The target is a bacterial NifU family protein.

Target sequence: MSNVETTTDLDLELSQKVTKLLDMFRPIFQSEGGDAQLISLKEGIATVSMGGGCEGCGGSLSAMEGGVRRTLLEKVEGLREVVIVS

Starting nanobody, numbered sequentially along the chain: QVQLQESGGGLVQPGGSLRLSCAASGRISGSYDMSWFRQAPGKEREFVAVAARRGGIRFYADSVQGRFTVSRDDAKNTVYLQMNSLKPEDTAVYYCAILLRTGKKPAYKYWGQGTQVTVSS

A model of the two together, with the target as the first chain:
Amino acid sequence: MSNVETTTDLDLELSQKVTKLLDMFRPIFQSEGGDAQLISLKEGIATVSMGGGCEGCGGSLSAMEGGVRRTLLEKVEGLREVVIVS
Amino acid sequence: QVQLQESGGGLVQPGGSLRLSCAASGRISGSYDMSWFRQAPGKEREFVAVAARRGGIRFYADSVQGRFTVSRDDAKNTVYLQMNSLKPEDTAVYYCAILLRTGKKPAYKYWGQGTQVTVSS
């Protein structure tokens, strides 16, 4: 369970929606050795980790990053940007 | 055991279209996600698209976004990949994969044998 850093009531609402969507994708990421986790959401900018414990594993997880970003921006109204970190 | 069979590959000119199918058979129960990967000679396997079971979620690698569409027919345990605006860079063996869960934490991933797609003048 992660502590998501937020600064407004809107950011809190957005973080809840983002987390729910990431939970839907979690088994797919785990099957490729990773996980997806919301690190912070400030001013409508979500920072998401997709790394696991496997340095150098990356081809499939890296290829999924764009899809995750696009899906979150499409499905979460009010979200301004998604930043993927490892 | 689950068996996967891809079909629909072939030779096509740049700008053309192909539709891949992958039918799953065997003991299929529970929740599963269906996906496509590809591997070009001398390169690592790369993710192409996934049709997740939950939420109707579909997402794609950046390299195919807007050109490829994944869909599934759960009644037939079949996933499709509609490939439009094909480029020489799309040349690869395409594999389908199924992530099968039986209600337990460990998930099982099954792979098909692959189908060749060649995009060339």
């Amino acid at each position: 369970m992660s502590n998501v850093e937020t600064t407004t009531d809107l950011d809190l609402e957005l973080s809840q929606k983002v987390t729910k969507l990431l939970d839907m994708f979690r088994p797919i990421f785990q099957s490729e050795g990773g996980d997806a986790q919301l690190i912070s959401l400030k001013e409508g900018i979500a920072t998401v980790s997709m790394g696991g414990g496997c340095e150098g594993c990356g081809g499939s997880l890296s290829a999924m990053e764009g899809g995750v970003r696009r899906t979150l921006l499409e499905k979460v109204e009010g979200l301004r940007e998604v930043v993927i970190v490892s | 055991q689950v068996q996967l069979q891809e079909s629909g590959g072939g030779l096509v000119q740049p700008g053309g279209s192909l539709r891949l199918s992958c039918a799953a058979s065997g003991r299929i129960s529970g929740s599963y996600d269906m996906s496509w990967f590809r591997q070009a000679p001398g390169k690592e396997r790369e993710f192409v698209a996934v049709a997740a079971r939950r939420g109707g979620i579909r997402f794609y690698a950046d390299s195919v976004q807007g050109r490829f569409t994944v869909s599934r027919d759960d009644a037939k345990n079949t996933v499709y990949l509609q490939m439009n605006s094909l480029k020489p860079e799309d040349t690869a063996v395409y594999y389908c994969a199924i992530l099968l869960r039986t209600g337990k934490k460990p998930a099982y991933k099954y792979w098909g044998q692959g189908t060749q797609v060649t995009v060339s003048s």

All structures and binding outcomes described here are computational predictions, not measurements.

## Round 1

With Asp33Asn/Ala52Ile/Arg58Gly/Lys109Asp, the nanobody is predicted to bind far worse, and the starting design is kept. The variant has no reliable pose. Originally, binder Asp33 in CDR1 rests against target Ile28, and Lys109 in CDR3 forms a salt bridge with target Glu32. Aspartate at 109 would turn that attraction into repulsion, a plausible cause, although the other mutations may contribute.

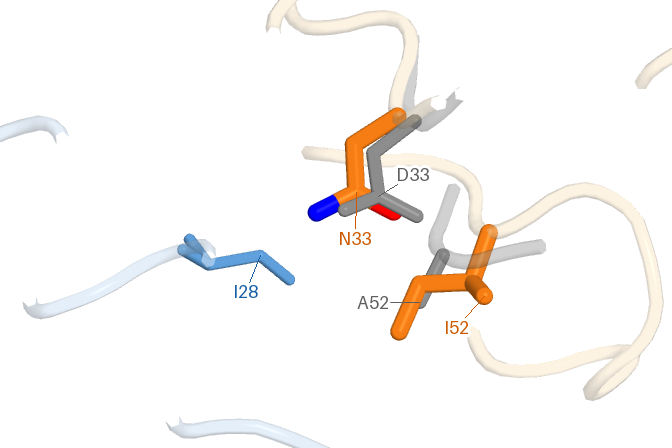
Ala52Ile and Asp33Asn near target Ile28, overlaid on the earlier pose, with old side chains gray, new ones orange and target residues blue. Dashes in these pictures mark polar contacts in a single prediction; only those that persist from model to model count as bonds in the text.

## Round 2

Ala52Met/Leu99Tyr improves the modelled interface and becomes the best design so far. In CDR2, Ala52 has no consistent contact, whereas methionine reaches target Met24, Phe25 and Ile28, a nonpolar patch suited to its long, flexible side chain. In CDR3, Tyr99 keeps leucine's contacts with target Ile28 and Ser31, gives up Pro27 and hydrogen-bonds to Glu32. Binder Arg45 loses its salt bridge to Glu32, and Val50 leaves Ile28. Either mutation could account for the gain.

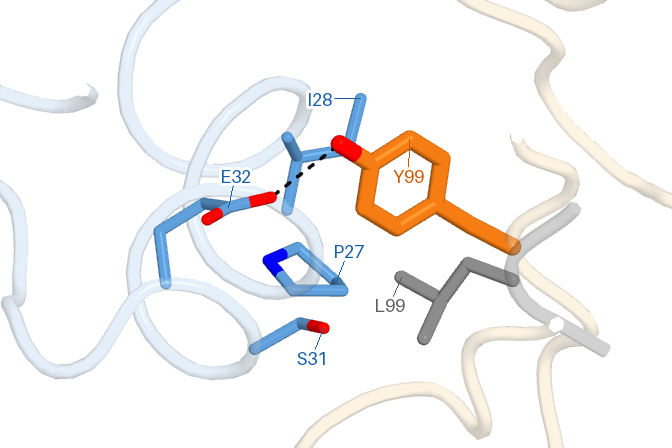
Leu99Tyr beside target Pro27, Ile28, Ser31 and Glu32.

## Round 3

Arg53Ser/Tyr99Leu leaves the modelled interaction essentially unchanged and is not adopted. Neither residue at CDR2 position 53 engages the target consistently. Leu99 lies against target Pro27 and Ile28, and the loss of tyrosine's hydrogen bond to Glu32 comes with the return of binder Arg45's salt bridge to that residue. The two arrangements appear equivalent, which suggests that Met52 supplies the gain in round 2.

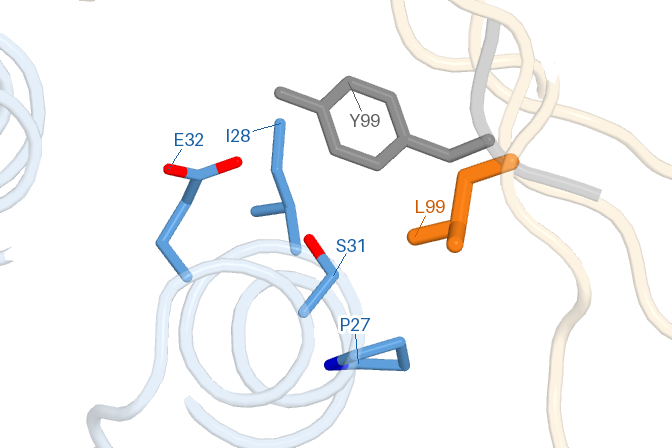
Tyr99Leu with target Pro27, Ile28, Ser31 and Glu32.

## Round 4

After Met52Leu/Phe59His, the modelled interface deteriorates sharply, and the pair is dropped. No dependable pose remains to inspect. In the best design so far, binder Met52 covers the patch around target Phe25, while Phe59, also in CDR2, sits against target Met64, Gly67 and Val68. Leucine preserves nonpolar character, so the smaller, more polar histidine ring is the likelier source of trouble.

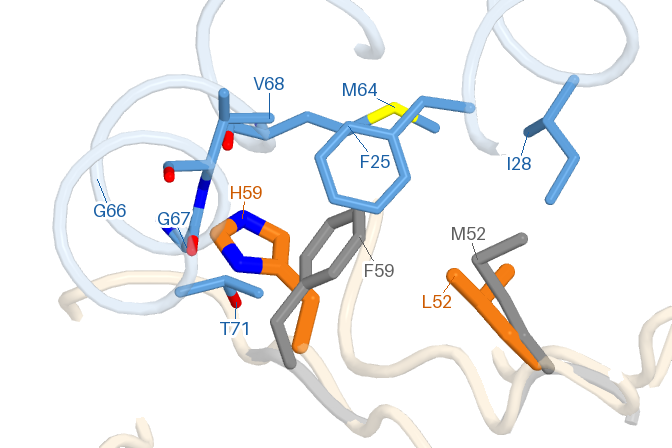
Phe59His and Met52Leu, overlaid on the earlier pose, near target Phe25, Ile28, Met64, Gly67 and Val68.

## Round 5

Met52Leu/Gly103Ala is predicted to bind about as well as the best design so far, which stays in place. Leu52 reproduces methionine's contacts with target Met24, Phe25 and Ile28, and CDR3 position 103 has no steady contact before or after. Leucine thus appears acceptable at 52, pointing to Phe59His as the damaging mutation in round 4.

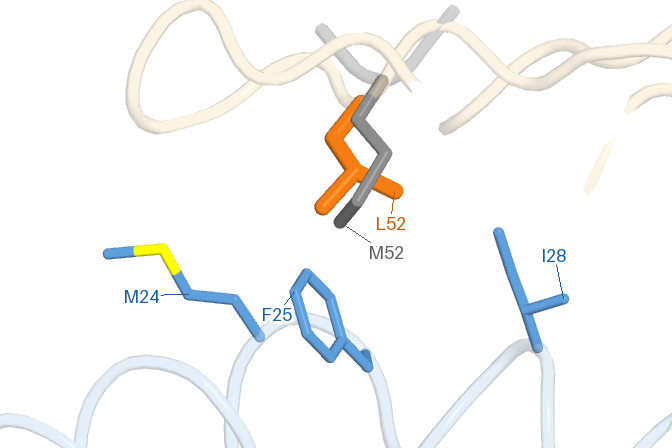
Met52Leu against target Met24, Phe25 and Ile28.

## Round 6

The modelled interaction becomes much weaker with Asp33Tyr/Tyr99Arg, and neither mutation is kept. Both original binder residues touch target Ile28, with Tyr99 also reaching Ser31 and Glu32, but the variant cannot be placed with confidence. A bulky ring at 33 may crowd this site, or a charged arginine may be a poor cover for the nonpolar Ile28.

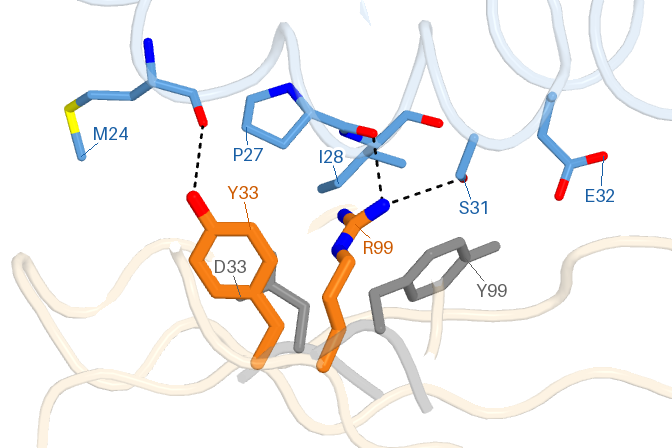
Tyr99Arg and Asp33Tyr near target Met24, Pro27, Ile28, Ser31 and Glu32.

## Round 7

Gly55Glu/Pro106Asn is predicted to bind worse and is set aside. In CDR2, Gly55 only grazes target Met24 and Lys75, whereas glutamate rests on Met24 and gains a backbone hydrogen bond with Lys75. In CDR3, however, Asn106 loses proline's contacts with target Gln30 and Ser31. Binder Asp33 and Met52 also leave Ile28 as Val50 returns to it. Glycine and proline both influence loop shape, so replacing either may disturb the fit.

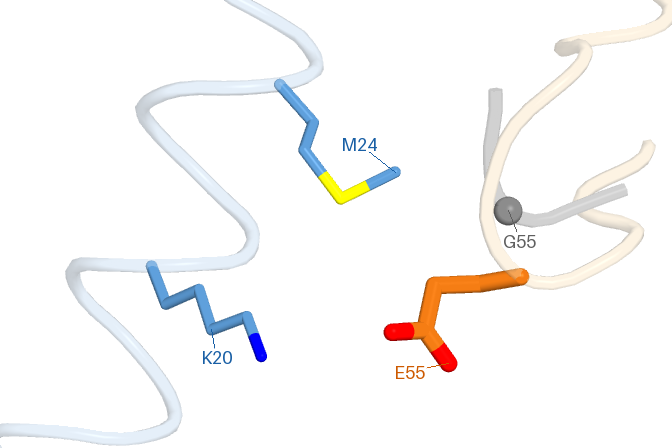
Gly55Glu near target Lys20 and Met24.

## Round 8

Ile57Met/Ala107Asn makes the modelled interaction far weaker and is not retained. In CDR2, Met57 keeps isoleucine's contacts with target Met24 and Phe25 and extends to Leu21 and Lys75. CDR3 position 107 remains marginal, while binder Arg101 loses its hydrogen bond to the backbone of target Met24. These changes do not explain so large a decline, and a wider set of contacts is evidently no guarantee of a better prediction.

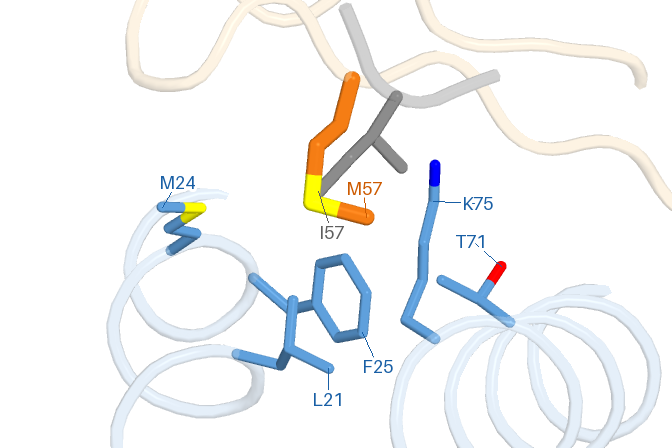
Ile57Met among target Leu21, Met24, Phe25, Thr71 and Lys75.

## Round 9

With Phe59Gln/Tyr99Asn, the modelled interface deteriorates severely, so the best design so far stands. The variant finds no reliable pose. Binder Phe59 had covered target Met64, Gly67 and Val68, and Tyr99 had covered Ile28 and Ser31. Polar amides are probably poor substitutes for rings on these largely nonpolar surfaces, though their separate effects are unknown.

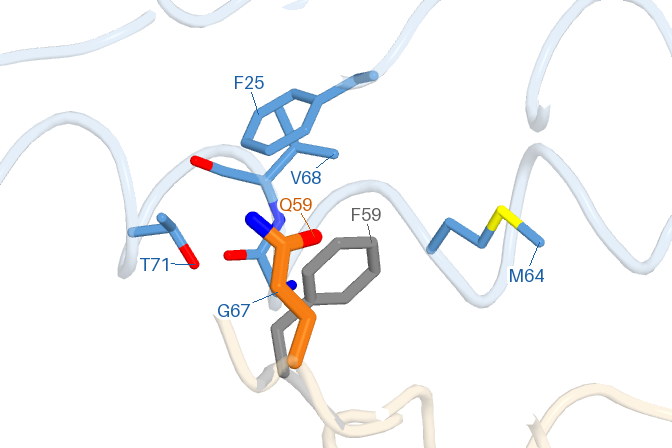
Phe59Gln, overlaid on the earlier pose, near target Phe25, Met64, Gly67, Val68 and Thr71.

## Round 10

The Gly55Asp/Pro106Trp variant is predicted to bind worse and is discarded. Binder Asp55, like glycine, only brushes target Met24 and Lys75. Despite its size, Trp106 makes just glancing contact with target Pro27 and Gln30, where proline had fitted against Gln30 and Ser31. Binder Arg54 also comes close to the like-charged target Lys20. Together with round 7, this suggests that Gly55, Pro106 or both help position their loops.

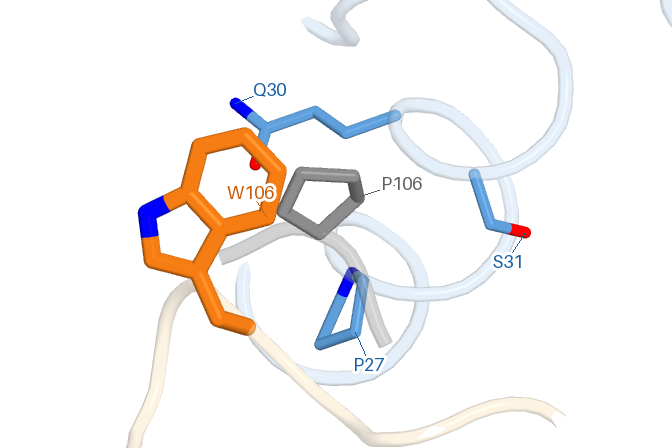
Pro106Trp beside target Pro27, Gln30 and Ser31.

## Round 11

Arg54Ser/Arg101Asn has no appreciable effect on the modelled interaction and is not carried forward. In CDR2, Ser54 retains only a trace of arginine's contact with target Met24. In CDR3, Asn101 loses both the hydrogen bond to the Met24 backbone and the contact with target Pro27. Neither arginine appears essential, so losing that hydrogen bond is unlikely to explain round 8 by itself.

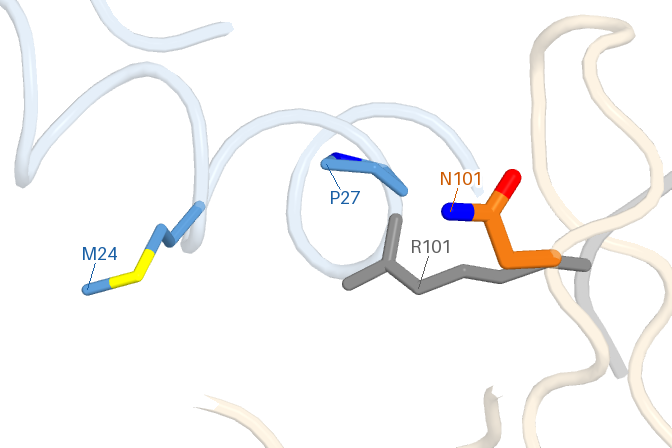
Arg101Asn near target Met24 and Pro27.

## Round 12

Predicted binding is far worse for Phe59Tyr/Lys109Asn, which is rejected. The pose becomes uncertain. Tyrosine adds a hydroxyl to the binder ring that lies against target Met64, Gly67 and Val68, where there may be neither room nor a polar partner for it. Asparagine at 109 removes the charge that pairs with target Glu32. Either change could be responsible.

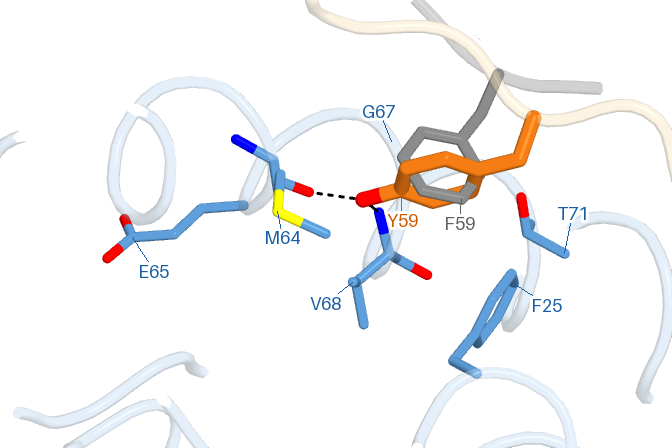
Phe59Tyr near target Phe25, Met64, Glu65, Gly67, Val68 and Thr71.

## Round 13

Asp33Asn/Arg54Lys/Phe59Pro/Tyr99Ser weakens the modelled interaction, and none of the mutations is adopted. Binder Asn33 stays on target Ile28 and adds a hydrogen bond to the Met24 backbone, while Lys54 has less contact with Met24 than arginine did. Pro59 touches target Phe25 and Gly67 but misses Met64 and Val68. Ser99 contacts Pro27 and Ile28 without tyrosine's hydrogen bond to Glu32. The smaller side chains at 59 and 99 probably bury less surface, and binder Arg101 now approaches the like-charged target Arg26.

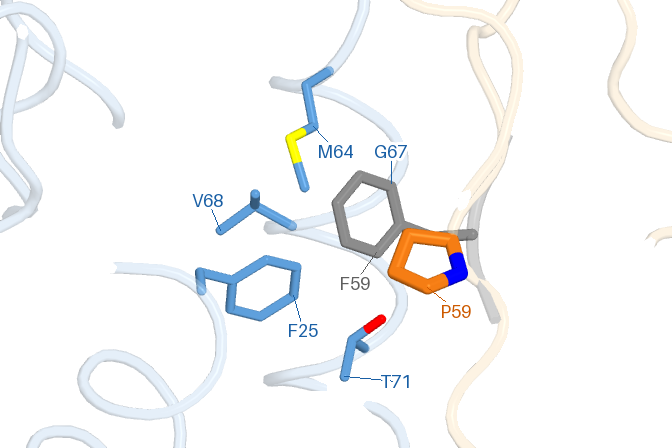
Phe59Pro with target Phe25, Met64, Gly67, Val68 and Thr71.

## Round 14

The modelled interface deteriorates greatly with Ile57Ser/Arg101Lys/Lys105Gln/Pro106Arg, leaving the best design so far unchanged. No trustworthy pose emerges. Serine removes the nonpolar bulk that binder Ile57 sets against target Met24 and Phe25. The other mutations alter the part of CDR3 that meets target Met24, Pro27, Gln30 and Ser31. Poorer packing and a reshaped loop are both plausible causes.

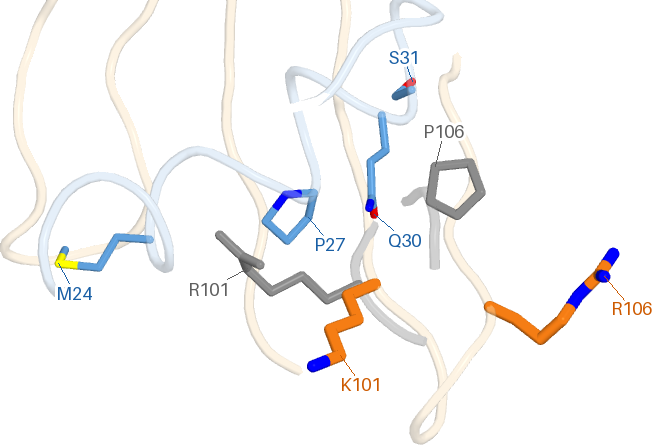
Pro106Arg and Arg101Lys, overlaid on the earlier pose, near target Met24, Pro27, Gln30 and Ser31.

## Round 15

Ser29Asp/Ser31Ile/Tyr99Leu/Tyr108Gln is predicted to bind better and becomes the best design so far. Binder positions 29 and 31 in CDR1 and 108 in CDR3 have no steady target contact before or after. Leu99 again lies on target Pro27 and Ile28, and binder Arg45 regains its salt bridge with Glu32. Framework Phe47 adds a backbone hydrogen bond with target Ser60, and Val50 replaces Asp33 and Met52 against Ile28. Because Tyr99Leu brought no gain in round 3, the other mutations may help indirectly, but the contacts do not establish how.

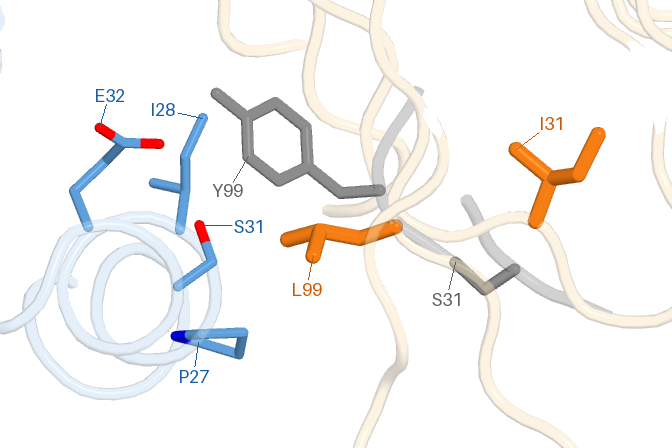
Tyr99Leu and binder Ser31Ile, shown with target Pro27, Ile28, Ser31 and Glu32.

## Round 16

Phe59Gly/Leu99Ile leaves the modelled interaction much weaker and is dropped. The variant lacks a reliable pose. Glycine removes the entire ring that now lies against target Phe25, Met64 and Gly67, while isoleucine changes only the branching of the side chain on target Pro27 and Ile28. Loss of the ring is the more probable cause, though it is not tested alone.

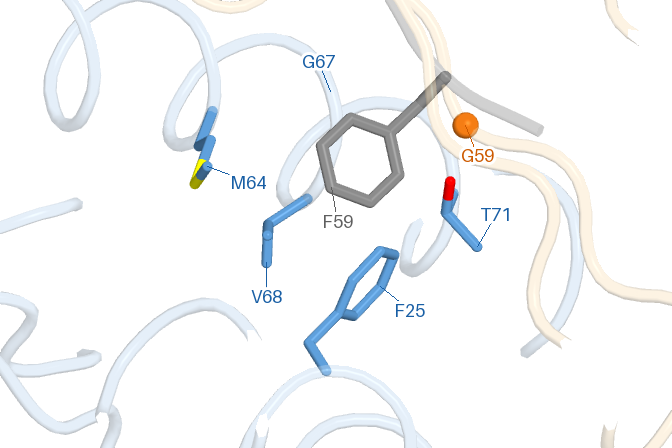
Phe59Gly near target Phe25, Met64, Gly67, Val68 and Thr71.

## Round 17

For Tyr32His/Phe59His, predicted binding is far worse, and the best design so far is retained. Binder Tyr32 in CDR1 had rested on target Pro27, and Phe59 on Phe25, Met64 and Gly67, but the variant has no well-defined pose. The resemblance to round 4 suggests that histidine is too polar for the site at 59, although the change at 32 may add to the effect.

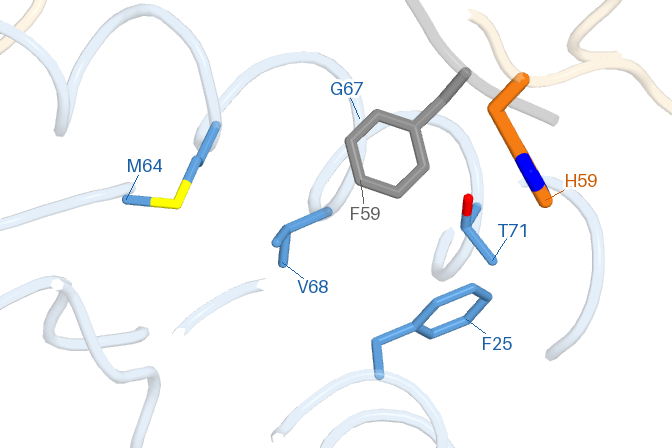
Phe59His with target Phe25, Met64, Gly67, Val68 and Thr71.

## Round 18

With Ser35Glu/Arg54Ile, the modelled interaction gets stronger, and this variant becomes the best design so far. In CDR1, Glu35 only skims target Ile28, as serine did. Ile54 takes over arginine's contact with target Met24, plausibly a better match for that nonpolar side chain. Binder Met52 returns to Ile28 as Val50 leaves, Phe59 regains Val68, and Arg101 again hydrogen-bonds to the Met24 backbone. The gain cannot be assigned to either mutation alone.

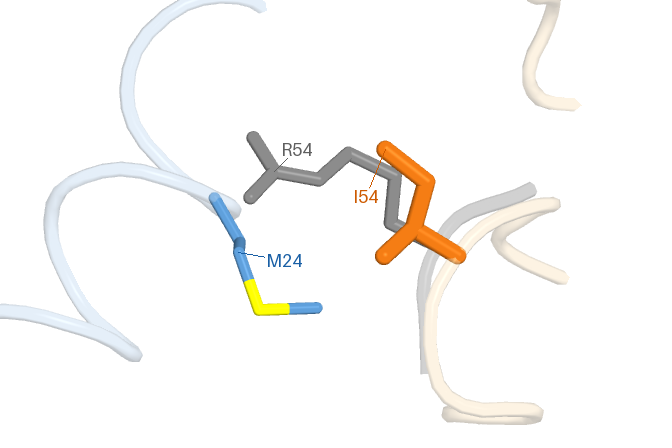
Arg54Ile against target Met24.

## Round 19

Arg58Thr/Gly103Ala leaves the modelled interface about as good as before and is not adopted. In CDR2, both arginine and threonine at 58 make only slight contact with target Thr71, and binder position 103 again has no steady partner. Both positions appear peripheral enough to tolerate these substitutions.

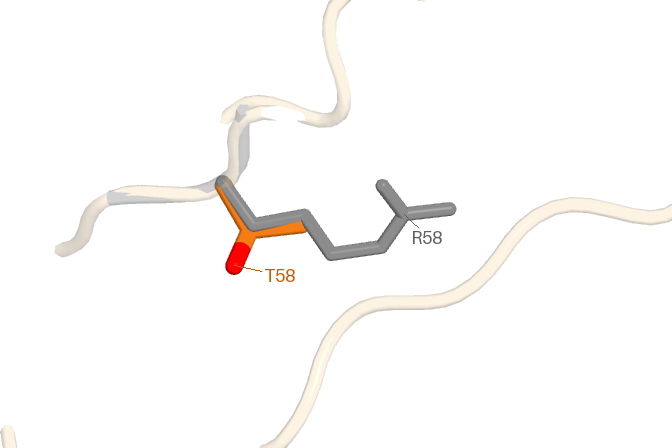
Arg58Thr, with no target residue close enough to be drawn.

## The resulting design

The best design overall comes from round 18. It carries Ser29Asp/Ser31Ile/Ser35Glu/Ala52Met/Arg54Ile/Tyr108Gln, with position 99 back at its original leucine. It is predicted to bind far better than the starting nanobody, and its modelled interface is of moderate confidence.

Final sequence: QVQLQESGGGLVQPGGSLRLSCAASGRIDGIYDMEWFRQAPGKEREFVAVAMRIGGIRFYADSVQGRFTVSRDDAKNTVYLQMNSLKPEDTAVYYCAILLRTGKKPAQKYWGQGTQVTVSS

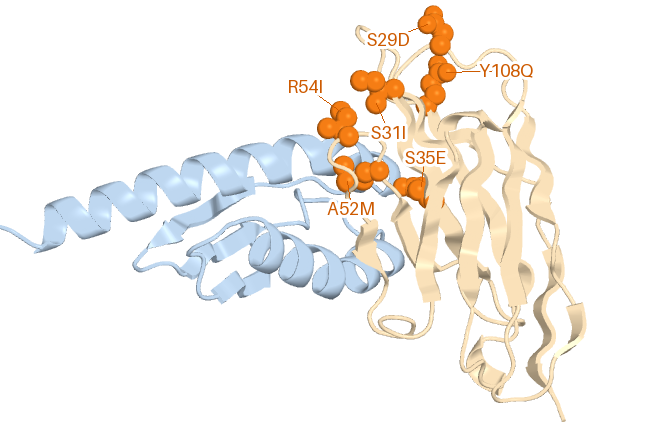
The whole final complex, with the target pale blue, the binder pale orange and the side chains that differ from the start as orange spheres.

## What the target favors

The predictions favor nonpolar coverage of the helical surface formed by target Met24, Phe25, Pro27 and Ile28. The binder supplies methionine or leucine at 52, isoleucine at 54 and 57, and leucine or tyrosine at 99. Binder Phe59 links target Phe25 to a second helical stretch at Met64, Gly67 and Val68, beside framework Phe47 on Ser60, Ala63 and Met64. Every variant that replaces Phe59 is predicted to bind worse, although each also carries other mutations.

Polar contacts flank this core. Target Glu32 pairs with the positive charges of binder Arg45 and Lys109. Target Arg70 forms a salt bridge with binder Asp62 and hydrogen bonds with Gln65 and the Tyr60 backbone. Of these binder residues, only Lys109 is varied, and both variants lacking it fare far worse in the models.

The predictions therefore argue against polar or small residues at binder position 59, against removing or reversing the charge at 109, and, more tentatively, against replacing Ile57 or the loop residues Gly55 and Pro106. Binder positions 53, 58, 101 and 103 appear more permissive.